# Changing a nanobody against PqqD

The target is the pyrroloquinoline quinone biosynthesis peptide chaperone PqqD from Acidobacteriaceae.

Target sequence: MIDTSNRVPQLARGCRVQSRNEDETVLLIPEGLLRLKGAAAEILAFVDGQRTVSQITDALQAQYPPEAHAQIAQEVDGFLRSLHQRSVLLFKEA

Starting nanobody, numbered sequentially along the chain: QVQLVESGGGLVQVGGSLRLSCVVSGSVGSVFRRGWYRQAPGKRREMVADILNDGRTYYAGSVKGRFTISRDNAKKTSYLQMNNVKPEDTGVYYCRLVTKNDYWGQGTQVTVSS

Predicted complex (target, then binder):
């Protein structure tokens, strides 16, 4: 497993986040759309092409009690890797 | 434009129950989570409960098992059910709406008396 904690995630060209309503957020991609579940929409709000994965994780963890921190770290890592595997997100060097 | 209005605060006896409500008006876009915070005299504002858009909930250790957060998206409302209240639950309770922007209500006083 490649450690991406010090790399900067960035959405690929042609991909963008769209709010459909207060309760539904999707990621528009060239092949269609992906429904964002769980914390995915909040994670993507921190994907700005400047923060590293570690910085995104820290920013989210600061808003939650310590008992949630491990799950947040796993969700950030897993979600961003899944988008990378789909070629809708890139990891850059910091 | 966007307003968060808390209601349901007041005086409650130790061991009693109280239900707080927070109604959101205005357009806010995607909501990531809704929360309740509180501030007791001489203390910092602290998280009490959060509910995510997928229904997951988180609670401060001091209220776990006694308080329940819930929501009614059709009414744009979140609720905090406070059971078995203790003197340390006294304070001003604020609802919070987390989107790309951070919205707070004006606060509602809860006072636990013996």

All structures and binding effects here are computed predictions that only experiments could confirm.

## Trial 1

Q: What does S30->F do in the binder's CDR1?

A: It is predicted to be harmless, and the parent sequence, the best design so far, stays. Hydrogen bonds to target S19 and T25 give way to packing against target residues E22 through T25 and A41. The ring may repay what the polar contacts provided.

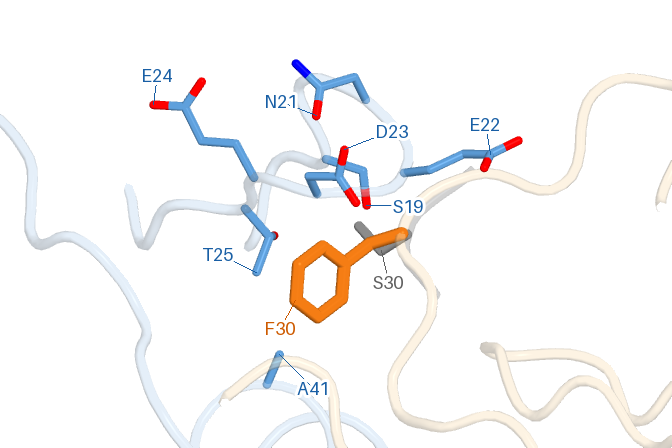
S30->F near target S19, E22 and T25, with the old side chain gray, the new one orange and target residues blue. These views use one predicted model apiece and draw its polar contacts as dashes; the text follows the consensus of the predictions, so the two can differ.

## Trial 2

Q: How do G29->R and V31->I fare together in CDR1?

A: Predicted binding is essentially unchanged, and neither is kept. Position 29 still only grazes the target. I31 retains valine's packing and backbone hydrogen bond with target E22, as suits a conservative swap.

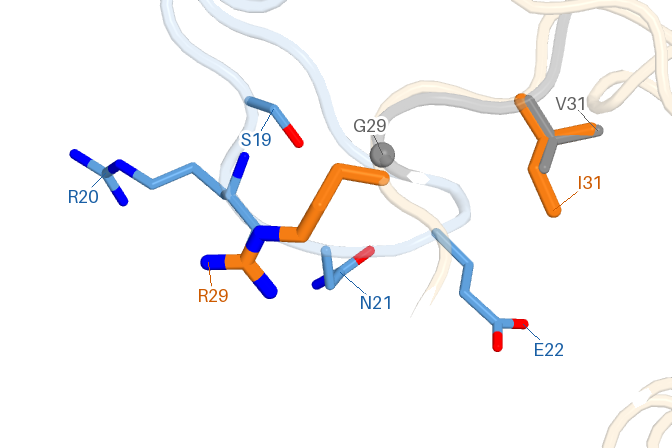
G29->R and V31->I beside target S19, N21 and E22.

## Trial 3

Q: What follows from D50->H in CDR2?

A: The change is predicted to be tolerated but is not adopted. Aspartate only brushes target Q63, and histidine adds just a glancing contact with Y64, so probably little is at stake.

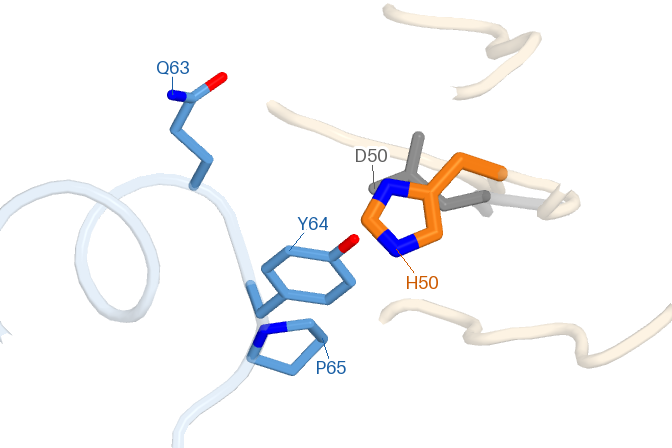
D50->H near target Q63, Y64 and P65.

## Trial 4

Q: How does CDR2 respond to D54->N with Y58->L?

A: The pair ranks worse and is dropped. N54 still rests against target G38, but L58 reaches only Y64, where tyrosine also covered target P65 and A68. Losing the broad ring is a plausible cause, though the changes are not separated.

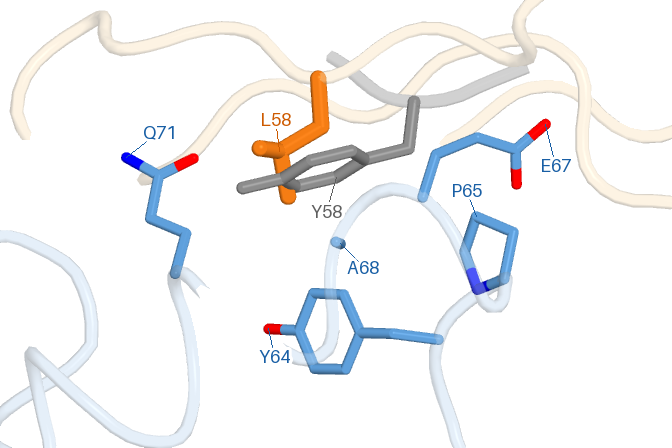
Y58->L beside target Y64, P65 and A68.

## Trial 5

Q: What happens with F32->W in CDR1 and D54->V in CDR2?

A: Predicted affinity falls sharply, so the parent sequence stands. W32 still lies against target A41, E42 and A45, and V54 against G38, which explains little. Losses elsewhere may contribute, including binder R34's salt bridge to target E22.

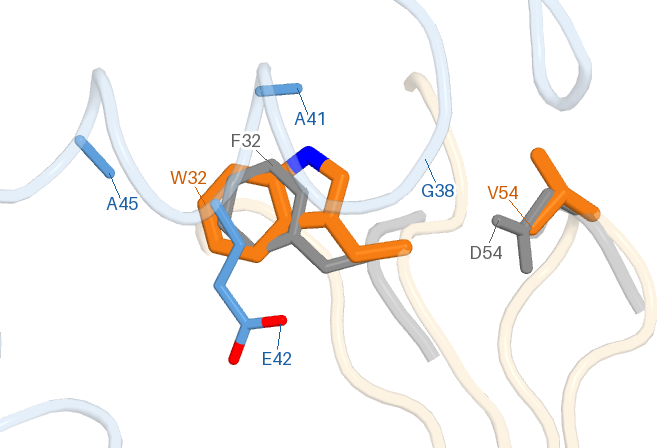
F32->W and D54->V with target G38, A41, E42 and A45.

## Trial 6

Q: What is the effect of L52->W plus D54->T in CDR2?

A: They are predicted to be very damaging and are discarded. In the parent sequence, L52 touches target Y64 and D54 touches target G38. The variant cannot be placed reliably, so no new contacts explain the result.

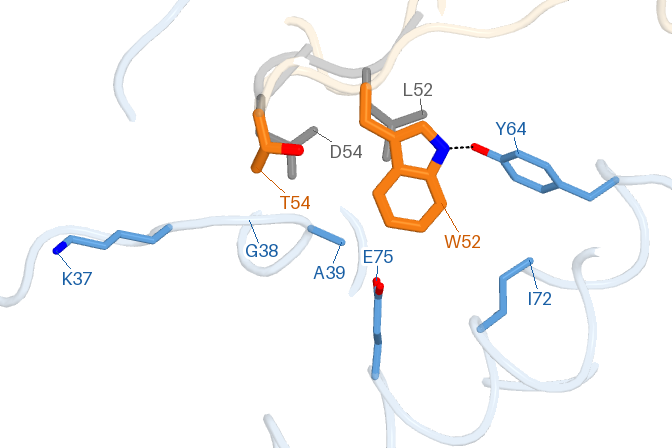
L52->W and D54->T with target G38, Y64 and E75.

## Trial 7

Q: How do V31->K and F32->N in CDR1 compare with the parent sequence?

A: They rank far worse and are not kept. The modelled binding position is too uncertain to interpret. Polar replacements could undo V31's packing against target E22 or F32's against the helix bearing A41 and A45, but neither can be singled out.

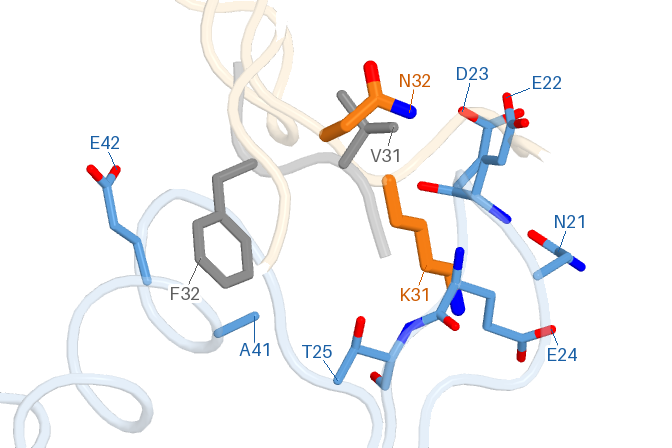
V31->K and F32->N laid onto the earlier design's pose, near target E22, A41 and E42.

## Trial 8

Q: What do L52->R and Y58->W do in CDR2?

A: Predicted affinity rises, and both enter the parent sequence. R52 keeps leucine's contact with target Y64, adds A39, and forms a salt bridge to E75, which binder R56 gives up. W58 covers target Y64, P65 and A68, as tyrosine did. Binder N53 gains a hydrogen bond to the target's G38 backbone, although binder D54 now sits near the like charge of E75. Arginine's reach and the larger ring may both help.

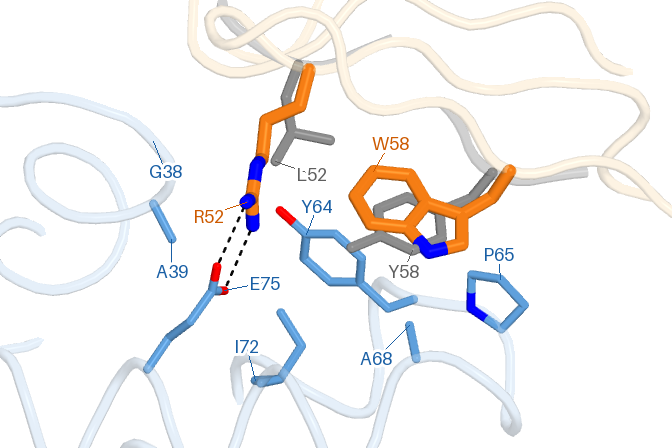
L52->R and Y58->W among target A39, Y64, P65, A68 and E75.

## Trial 9

Q: What comes of V28->Y in CDR1 with R52->M in CDR2?

A: The pair ranks about the same, so the parent sequence stays. Y28 adds a hydrogen bond to target E22, while binder K76 loses its salt bridge there. M52 touches only target A39, but binder R56 resumes pairing with E75. These exchanges may cancel out.

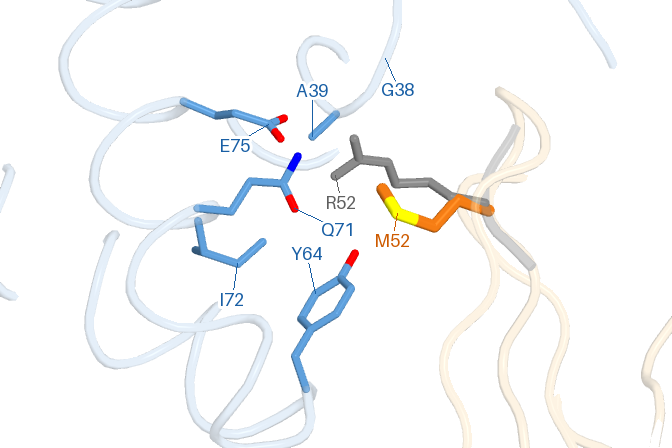
R52->M near target A39, Y64 and E75.

## Trial 10

Q: How does D54->L alone fare in CDR2?

A: Predicted binding is greatly reduced, and D54 stays. Leucine removes the like-charge pairing with target E75 but lies against K37 instead of G38. Binder N53 loses its hydrogen bond to G38, and binder R34 its salt bridge to target E22. Aspartate may hold the loop in a useful position despite its charge.

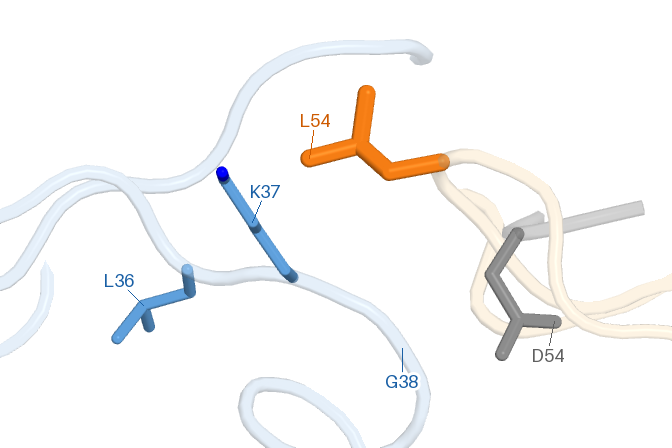
D54->L beside target L36, K37 and G38.

## Trial 11

Q: What does R56->Q do in CDR2?

A: It is predicted to be advantageous and joins the parent sequence. R56 only skims target Q71 and E75, whereas glutamine hydrogen-bonds to Q71. With binder R52 already pairing with E75, a neutral amide seems better suited here. Binder K64's salt bridge to target E67, seen in the starting design, also reappears.

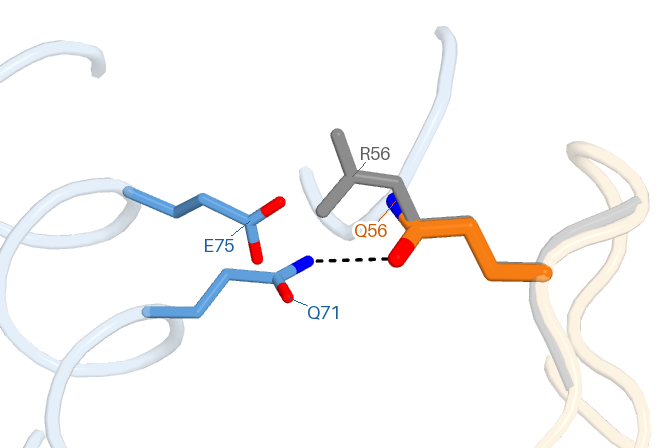
R56->Q with target Q71 and E75.

## Trial 12

Q: What is predicted for S30->K in CDR1?

A: It ranks worse and is dropped. Lysine leans on target T25 but loses serine's hydrogen bonds to S19 and T25, while binder N53 loses its bond to target G38. Phenylalanine shed serine's bonds harmlessly in an earlier parent sequence, so lysine may offer too little packing in return.

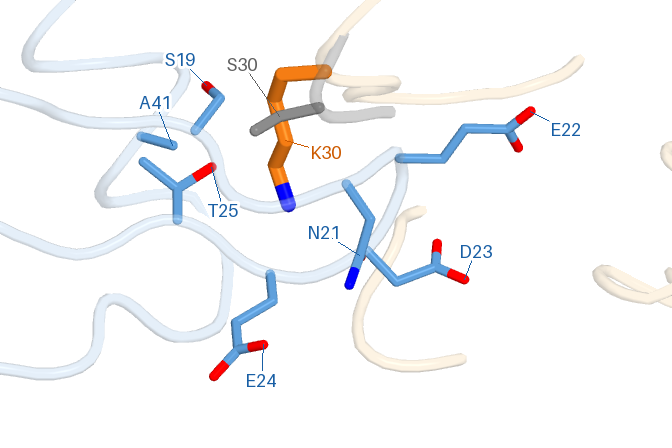
S30->K near target S19 and T25.

## Trial 13

Q: How do S30->G in CDR1 and W58->E in CDR2 perform?

A: Together they are predicted to be harmful, and neither is kept. Glycine retains only the backbone hydrogen bond to target S19. E58 loses contact with target P65 and brings negative charge toward a helix bearing E67, whose salt bridge with binder K64 disappears. Either change could be responsible.

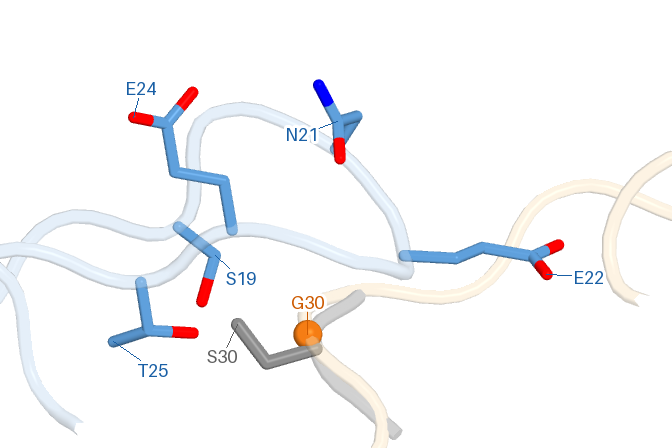
S30->G beside target S19 and T25.

## Trial 14

Q: What results from V28->L in CDR1 and R52->Y in CDR2?

A: Predicted affinity falls steeply, leaving the parent sequence in place. L28 touches target E22 as valine did. Y52 hydrogen-bonds to target Y64 but cannot form the E75 salt bridge. Unlike in trial 9, the binder has no R56 to take over, which may explain the difference. Hydrogen bonds from binder S30 to target S19 also vanish.

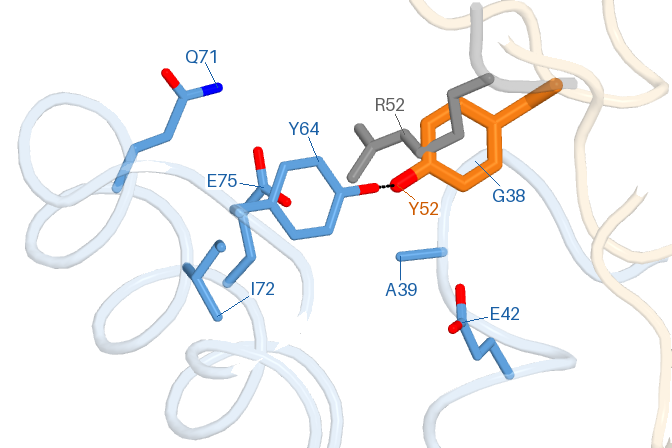
R52->Y among target G38, A39, Y64 and E75.

## Trial 15

Q: What about N53->Y and Q56->Y in CDR2?

A: This variant ranks far worse and is set aside. Y56 keeps a hydrogen bond to target Q71, while Y53 bonds to the target backbone at D23 instead of G38. Binder K64 loses its salt bridge to target E67. The added bulk may unsettle the loop.

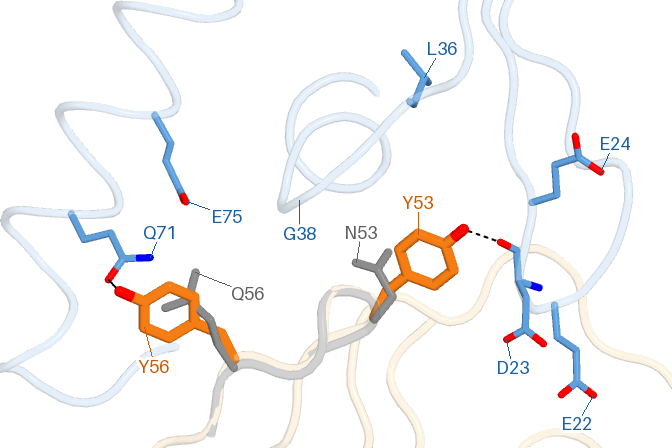
N53->Y and Q56->Y with target D23, G38 and Q71.

## Trial 16

Q: How do S30->K and V31->K act together in CDR1?

A: Predicted binding is reduced, and neither is adopted. The binder shifts: K30 meets target D23 instead of S19 and T25, and K31 loses the backbone hydrogen bond to E22. Binder F32 also leaves target A41 and E42. S30->K alone already ranks worse, so the share of V31->K is unclear.

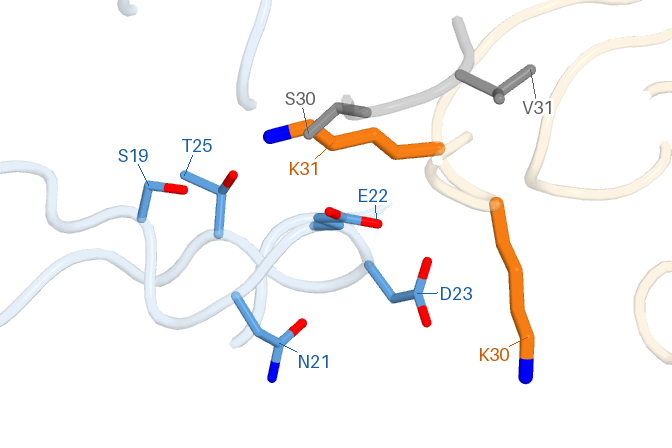
S30->K and V31->K near target S19, E22, D23 and T25, with the old binder laid onto the new pose.

## What this target wants from a binder

The best design comes from trial 11, carries L52->R, R56->Q and Y58->W, and ranks far better than the start, with a confidently predicted interface.

Final sequence: QVQLVESGGGLVQVGGSLRLSCVVSGSVGSVFRRGWYRQAPGKRREMVADIRNDGQTWYAGSVKGRFTISRDNAKKTSYLQMNNVKPEDTGVYYCRLVTKNDYWGQGTQVTVSS

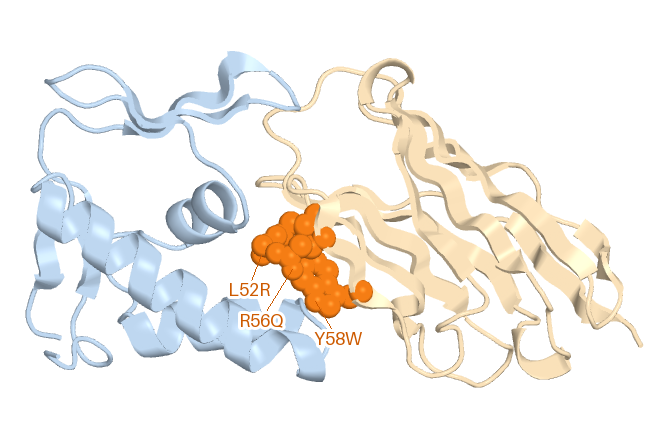
The final complex, with the target pale blue, the binder pale orange and side chains that differ from the start as orange spheres.

The predictions favor well-placed positive charges facing this acidic surface: binder R33, R52 and K64 pair with target E42, E75 and E67 respectively, and binder R34 and K76 with E22. In CDR1, they favor hydrogen bonding or compensating packing at 30, valine or isoleucine at 31, and retaining F32 against the target helix. In CDR2, they favor a positive partner for target E75, small polar N53 and D54 beside target G38, glutamine at 56 for target Q71, and an aromatic ring at 58 over target Y64, P65 and A68.

They disfavor lysine at binder position 30 despite the nearby acids, and leucine at 54. Paired changes argue less firmly against lysine at 31, replacing F32, aromatic bulk at 52 or 53, and removing the ring at 58.